# Nanobody design against a Bacteroidota DUF5655 domain-containing protein

Target: MWTCSYCNTDFVKDNQKHSCNERTMVDHFKGKSATTITLYKHFIAELKKIGEFQIHPTKTFIMFSAGKNFAWVHRLGKDYVDITFYFDEAHEDNLCFYKIARVPGSTQHNHYFRMMANEDVNEEVKKFMKMAMDRVVQ

Starting nanobody, numbered sequentially: QVQLVESGGGLVQVGGSLRLSCVVSGSEVIIPPTGWYRQAPGKRREMVADIIGAGRLKYAGSVKGRFTISRDNAKKTSYLQMNNVKPEDTGVYYCRLQLDDDYWGQGTQVTVSS

Predicted starting complex, target first:
Amino acid sequence: MWTCSYCNTDFVKDNQKHSCNERTMVDHFKGKSATTITLYKHFIAELKKIGEFQIHPTKTFIMFSAGKNFAWVHRLGKDYVDITFYFDEAHEDNLCFYKIARVPGSTQHNHYFRMMANEDVNEEVKKFMKMAMDRVVQ
Amino acid sequence: QVQLVESGGGLVQVGGSLRLSCVVSGSEVIIPPTGWYRQAPGKRREMVADIIGAGRLKYAGSVKGRFTISRDNAKKTSYLQMNNVKPEDTGVYYCRLQLDDDYWGQGTQVTVSS
């Protein structure tokens, strides 16, 4: 059993050829510090402990889905990673979000988290990671 | 449309206390500013206190143990409690909200007198 490090999809054969937007992911990482990439990888490792999901990079974002999108990286910065969680209500009683914004015309509330150290994926953040994934999982 | 308004500055005696407040307004902003900065005469603006990452508190070394940052998300307000103030705490204090752009208030003057 082999897991693609870019899209997080499991395959029977090692290095099995598949369409996973590897080039788009490489473009996202181009010019980013080792610290930023380490932060991203740590977030992915913690998210894997919560449940199964797929990684779908677009030109602008790195989307996380379990059937539907539940979170995404919206910015790989200088020694930080910005991640947005989608909820149908604002979770204003929190310590971890630097911004919460409602999408006009919808119930979607984007919750913005800036990861600056591995320890920022703490018990509160893990709770929201699980809530976001559970909202879309069958 | 985002506006930040500081208040609570003024004259305070050495060793005294002062509480600064910063309220944010704007239809899309649900949580308060996370940072306080200051600028003394002839000096660059410097970080005083910040809430970073998943809620970790960061203070300038010169204010640790004397100043406390806090916030009330429901009131969209950030606070800086300044205790045991010193003459070097004199300056204009700014709150900061980092969204896609940085937003700053106009500042509130704090003057520490002996």
């Amino acid at each position: 059993m082999w897991t693609c490090s870019y899209c997080n999809t499991d395959f029977v054969k090692d290095n099995q050829k598949h369409s996973c937007n590897e080039r788009t992911m490489v473009d996202h990482f181009k010019g980013k510090s080792a610290t930023t990439i380490t932060l991203y990888k740590h977030f992915i490792a913690e998210l894997k402990k919560i449940g199964e999901f797929q990684i779908h990079p677009t030109k602008t974002f790195i989307m996380f889905s379990a059937g539907k999108n539940f979170a995404w990286v919206h910015r790989l910065g200088k020694d930080y990673v910005d991640i947005t969680f989608y909820f149908d209500e604002a979770h204003e009683d929190n310590l971890c979000f630097y911004k919460i914004a409602r999408v006009p015309g919808s119930t979607q509330h984007n919750h913005y988290f800036r990861m600056m150290a591995n320890e920022d994926v703490n018990e509160e953040v893990k709770k929201f990671m699980k809530m976001a994934m559970d909202r879309v999982v069958q | 449309q985002v506006q930040l308004v500081e208040s609570g500055g003024g004259l305070v005696q050495v060793g005294g206390s002062l509480r600064l407040s910063c309220v944010v307004s704007g239809s899309e902003v649900i949580i308060p500013p996370t940072g306080w900065y200051r600028q003394a005469p002839g000096k660059r603006r410097e970080m005083v206190a910040d809430i970073i990452g998943a809620g970790r508190l960061k203070y300038a070394g010169s204010v640790k143990g004397r100043f406390t940052i806090s916030r009330d998300n429901a009131k969209k307000t950030s606070y800086l409690q300044m205790n045991n103030v010193k003459p070097e705490d004199t300056g204009v204090y700014y709150c900061r909200l980092q969204l896609d752009d940085d937003y700053w208030g106009q500042g509130t003057q704090v003057t520490v007198s002996s």

All structures and binding outcomes here are computed predictions, not measurements.

## 1. G55F and Q98S

Grafting G55F and Q98S onto the starting design loosens its predicted grip on the target. Originally, G55 in CDR2 forms a main-chain hydrogen bond with target L95, and Q98 in CDR3 grazes target Y98 and R114. The mutant cannot be placed reliably. Phenylalanine may crowd the CDR2 contact, but the two swaps' effects are not separable.

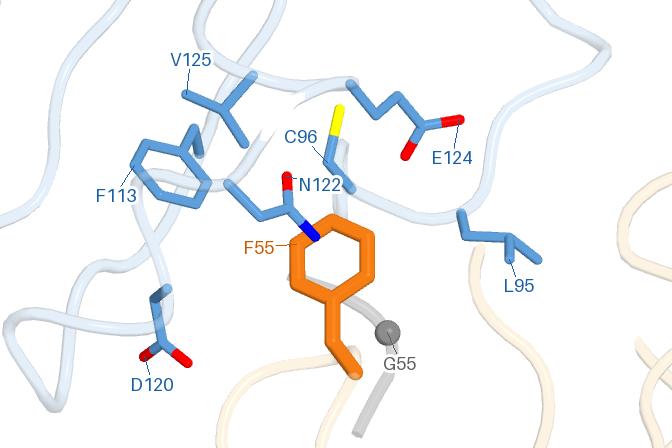
G55F near target L95, C96 and F113, with the old side chain gray, the new one orange and target residues blue. These views use one predicted model apiece and draw its polar contacts as dashes; the description keeps to bonds found in a majority of the models.

## 2. G53L

The G53L form of the binder is predicted to grip the target far less tightly. G53 in CDR2 lies just against target C96, F113, R114, M116 and D120, while leucine yields no dependable binding arrangement. There is probably little room for a side chain here.

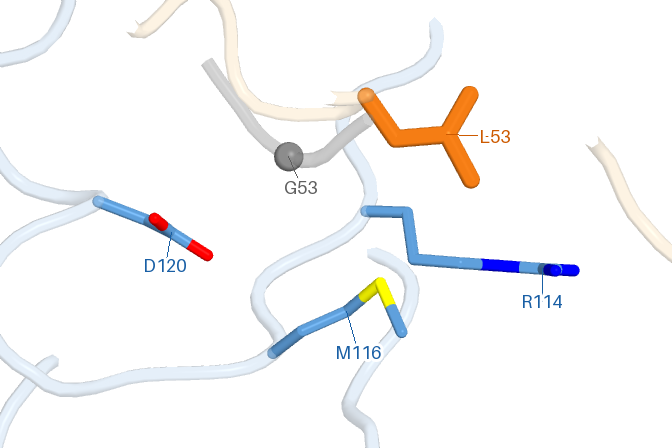
G53L near target R114, M116 and D120.

## 3. G53K and A54D

Together, G53K and A54D likely disfavor complex formation strongly. In CDR2, A54 rests against target D120 and hydrogen-bonds to it through the backbone. The mutant has no well-defined placement. Lysine may overfill position 53, and aspartate may repel target D120.

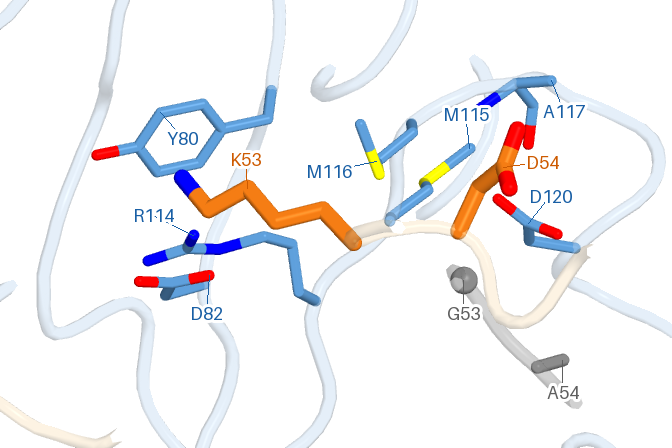
G53K and A54D laid onto the earlier pose, near target R114, M116 and D120.

## 4. V29I and I31L

V29I with I31L seems to enhance predicted affinity. In CDR1, I29 brushes target K99 as well as the I100 that valine reached. L31 keeps isoleucine's contacts with target Y98, K99 and I100 and adds F97. Binder D100 also gains a salt bridge with target R75. A closer hydrophobic fit along the target strand may explain the gain, though neither swap is tested alone. This becomes the best design so far.

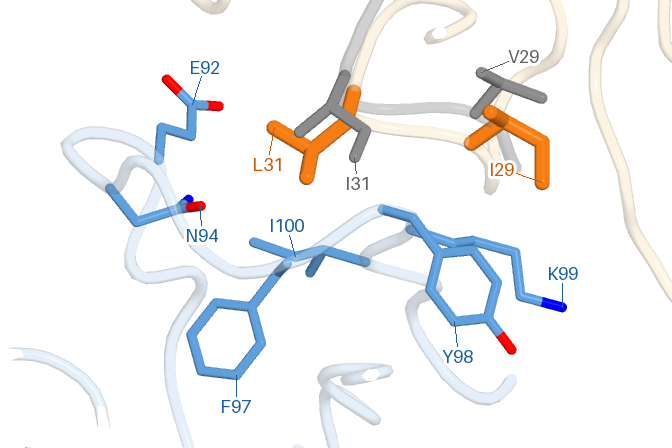
V29I and I31L near target F97, Y98, K99 and I100.

## 5. A54Y

The predicted outcome of A54Y is a large loss of binding. Alanine sits snugly against target D120, but with tyrosine the complex is too uncertain to describe. The ring is probably too big to let the backbone hydrogen bond form.

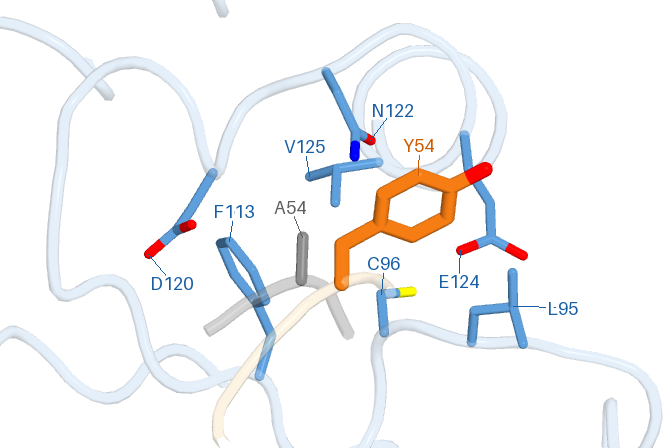
A54Y near target L95, F113 and D120.

## 6. P32N

Carrying P32N, the binder is about unchanged in predicted binding from the best design so far. P32 in CDR1 has no consistent target contact. Asparagine hydrogen-bonds to the target's F97 backbone, pairs main chains with target Y98 and rests against that residue, while binder L31 loses target F97. The gains and loss may offset each other, and P32 stays.

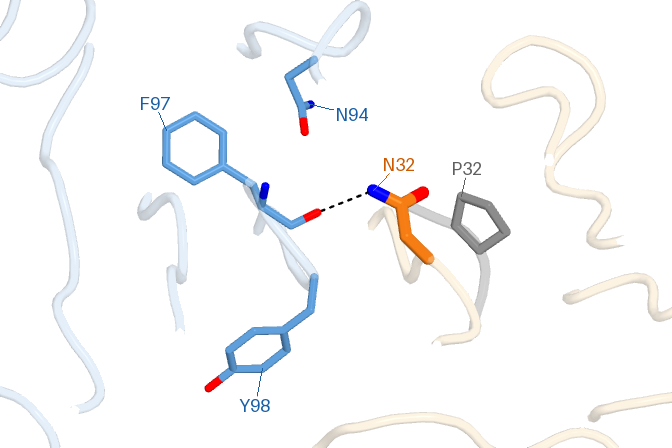
P32N near target N94, F97 and Y98.

## 7. A54L

Grafting A54L onto the best design so far greatly loosens its predicted grip. Alanine's fit against target D120 gives way to an unresolved arrangement. Leucine is neither charged nor aromatic, so bulk looks like the problem it shares with tyrosine.

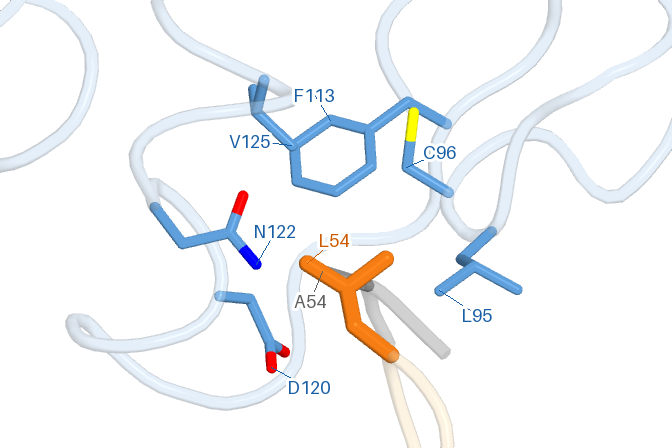
A54L near target C96, F113 and D120.

## 8. L31R and A54G

The L31R, A54G form is expected to grip the target far less tightly, and it has no trustworthy placement. Arginine puts a charge where leucine lay along target F97 to I100, and glycine removes the methyl group beside target D120. Either could be responsible.

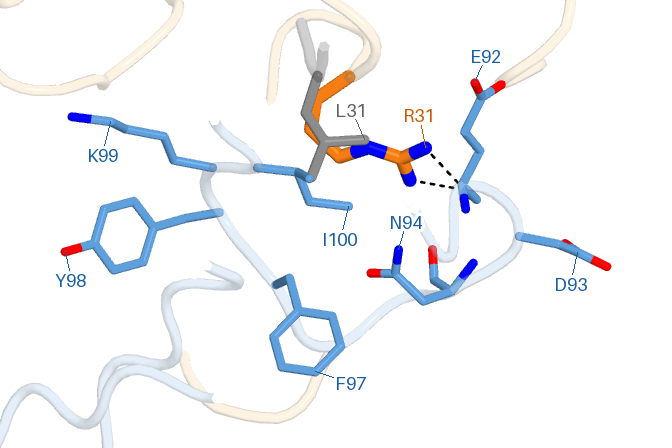
L31R near target F97, Y98, K99 and I100.

## 9. I30V and R56K

I30V with R56K likely disfavors complex formation by a wide margin. Binder I30 lightly touches target I100, and R56 in CDR2 forms salt bridges with target E119 and D120. The mutant's position is uncertain. Lysine keeps the charge but lacks arginine's broad hydrogen-bonding group, which may matter, although the smaller valine could also contribute.

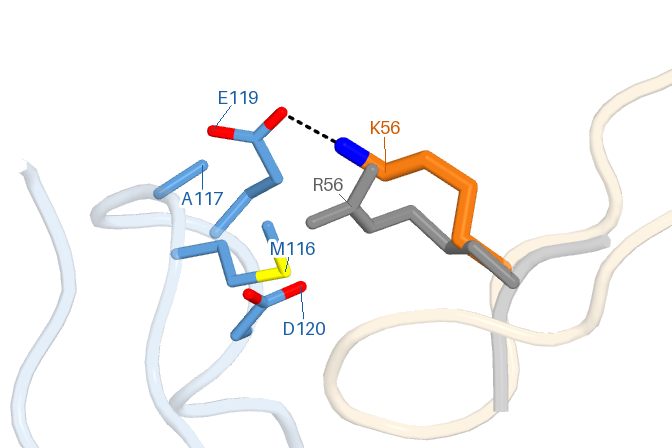
R56K near target E119 and D120.

## 10. I30P

I30P seems to diminish predicted affinity. Both residues make only glancing contact with target I100, so the contacts do not explain the loss. Proline lacks a backbone NH and restricts the loop, which may suit CDR1 poorly.

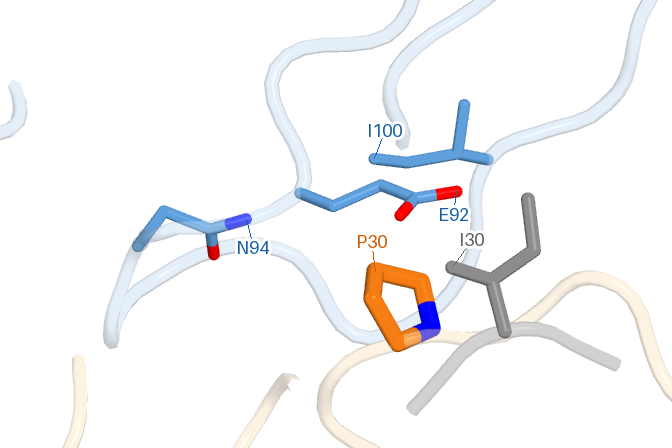
I30P near target E92, N94 and I100, with the old binder laid onto the new pose.

## 11. L31F and L99R

The outcome of L31F with L99R is no real change in predicted binding. F31 keeps leucine's contacts and extends to target E92 and N94. In CDR3, L99 leans on target K99, whereas R99 lies against target Y98. Position 31 appears to accept an aromatic ring, though one swap could mask the other. Neither is kept.

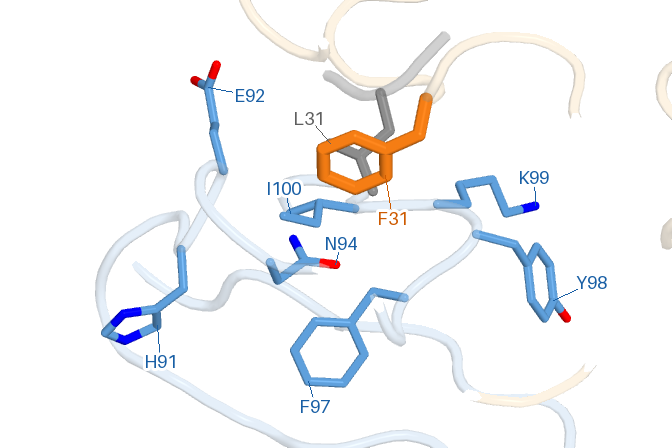
L31F near target E92, N94, F97 and I100.

## 12. L99G

Carrying L99G, the binder is improved in predicted binding. Glycine gives up leucine's packing against target K99 and only skims target R75 and K99. Neighboring binder Q98 now settles against target Y98 and gains a backbone hydrogen bond to target K99, while framework N73 loses its bond to the target's N94 backbone. Removing the side chain may let CDR3 approach more closely. This is now the best design so far.

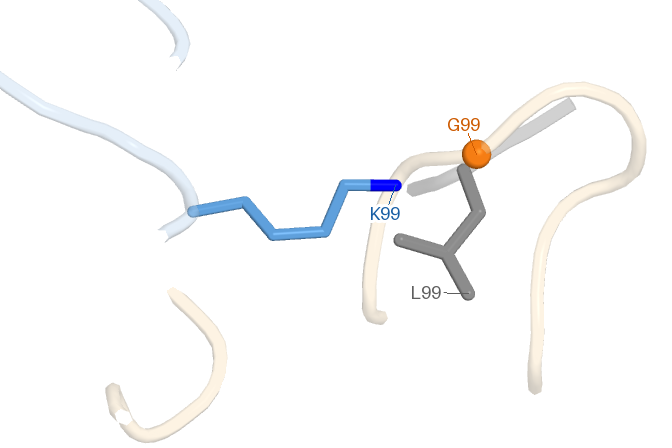
L99G near target K99.

## 13. Q98L

Grafting Q98L onto the best design so far improves its predicted grip. Leucine retains glutamine's contact with target Y98 but drops the hydrogen bonds to target K99 and R114. Binder N73 regains its bond to target N94, and G55 loses its bond to target L95. A nonpolar side chain against the tyrosine ring apparently outweighs the lost polar contacts. The swap is carried forward.

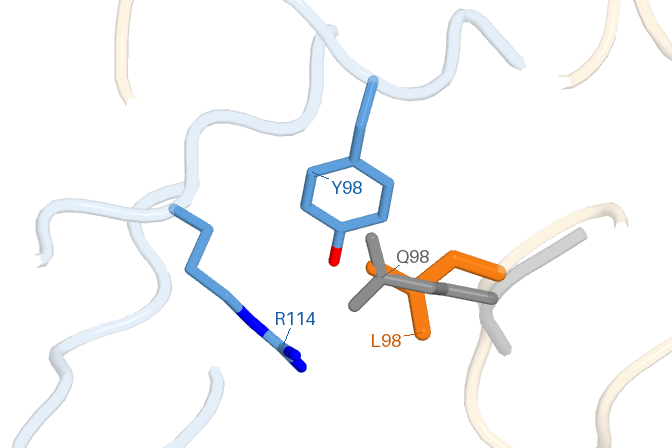
Q98L near target Y98 and R114.

## 14. L31R

The L31R form is predicted to grip the target far less tightly. Leucine nestles among target E92, F97, K99 and I100, while arginine leaves the complex ill-defined. This swap is therefore damaging even without A54G, probably because it puts positive charge against hydrophobic residues and near a lysine.

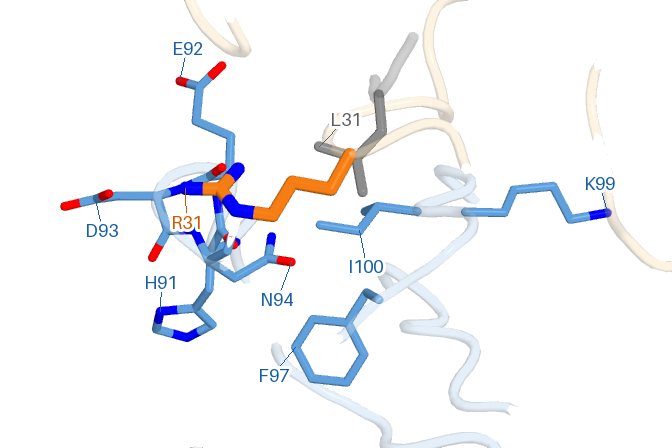
L31R laid onto the earlier pose, near target E92, F97, K99 and I100.

## 15. E28Y and D100P

E28Y with D100P likely disfavors complex formation strongly. In CDR1, E28 pairs main chains with target R102, and in CDR3, D100 forms the salt bridge with target R75. Neither replacement holds a lasting contact, and the binder shifts. Its I29 picks up target E92 and I100, and target F97 passes from L31 to I30, which loses target A90 and its main-chain bond with target I100. Losing either polar anchor could drive the slip.

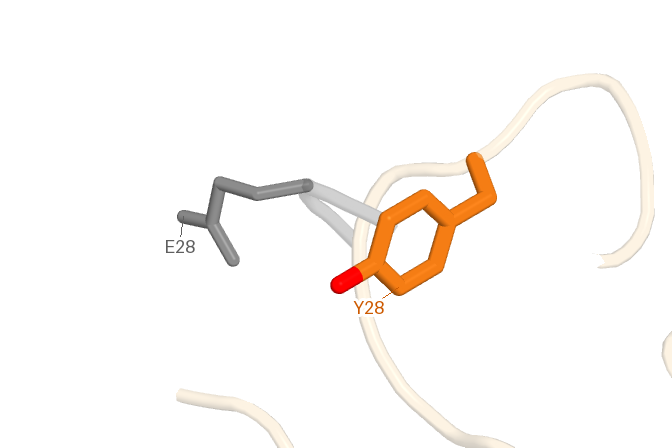
E28Y with the old binder laid onto the new pose, with no target residue close enough to draw.

## 16. G55V

G55V seems to diminish predicted affinity sharply. Glycine only brushes target L95 and C96, whereas valine presses against L95 and bonds to its main chain. However, binder A54, R71 and N73 lose their hydrogen bonds to target D120, F97 and N94, respectively. The added bulk probably nudges the surrounding binder out of place, so G55 stays.

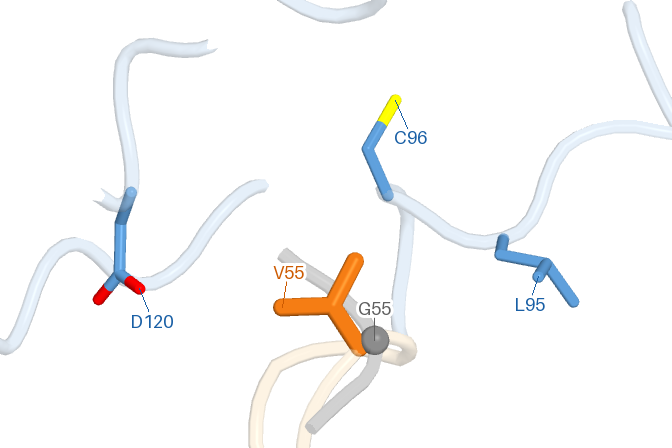
G55V near target L95, C96 and D120.

## The best design and what the target favors

The best design overall comes from mutant 13. It carries V29I, I31L, Q98L and L99G, and is predicted to bind far better than the start, with a confidently modelled interface.

Final sequence: QVQLVESGGGLVQVGGSLRLSCVVSGSEIILPPTGWYRQAPGKRREMVADIIGAGRLKYAGSVKGRFTISRDNAKKTSYLQMNNVKPEDTGVYYCRLLGDDDYWGQGTQVTVSS

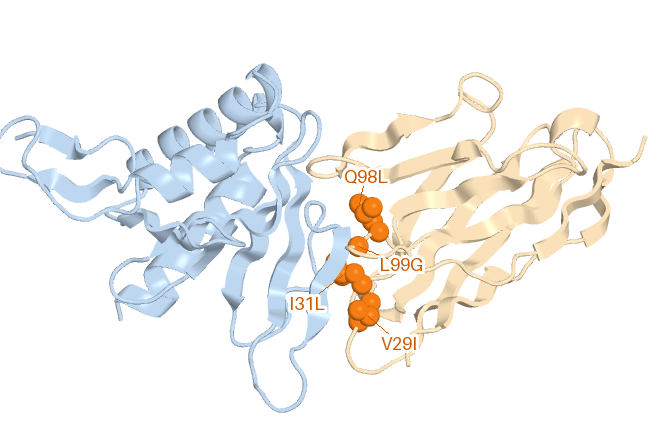
The final complex, with the target pale blue, the binder pale orange and side chains that differ from the start as orange spheres.

The predictions favor a hydrophobic CDR1 along target F97 to I100. Binder I30 contacts target A90 and I100, with main-chain bonds from binder positions 28 and 30 to target R102 and I100. Position 31 suits leucine and appears to tolerate phenylalanine. In CDR3, the predictions favor L98 against target Y98, which binder T34 also touches, followed by glycine at 99.

In CDR2, they favor the small G53, A54 and G55, with I52 against target M116. Salt bridges join binder R56 to target D120 and binder D100 to target R75, while framework R71 and N73 hydrogen-bond to the backbone of the target's E92 to F97 loop. These polar anchors look worth keeping, though none is tested alone.

The predictions argue against bulk at binder positions 53 to 55, arginine at 31 and proline at 30. They also suggest that a new contact is of little value when it costs others nearby.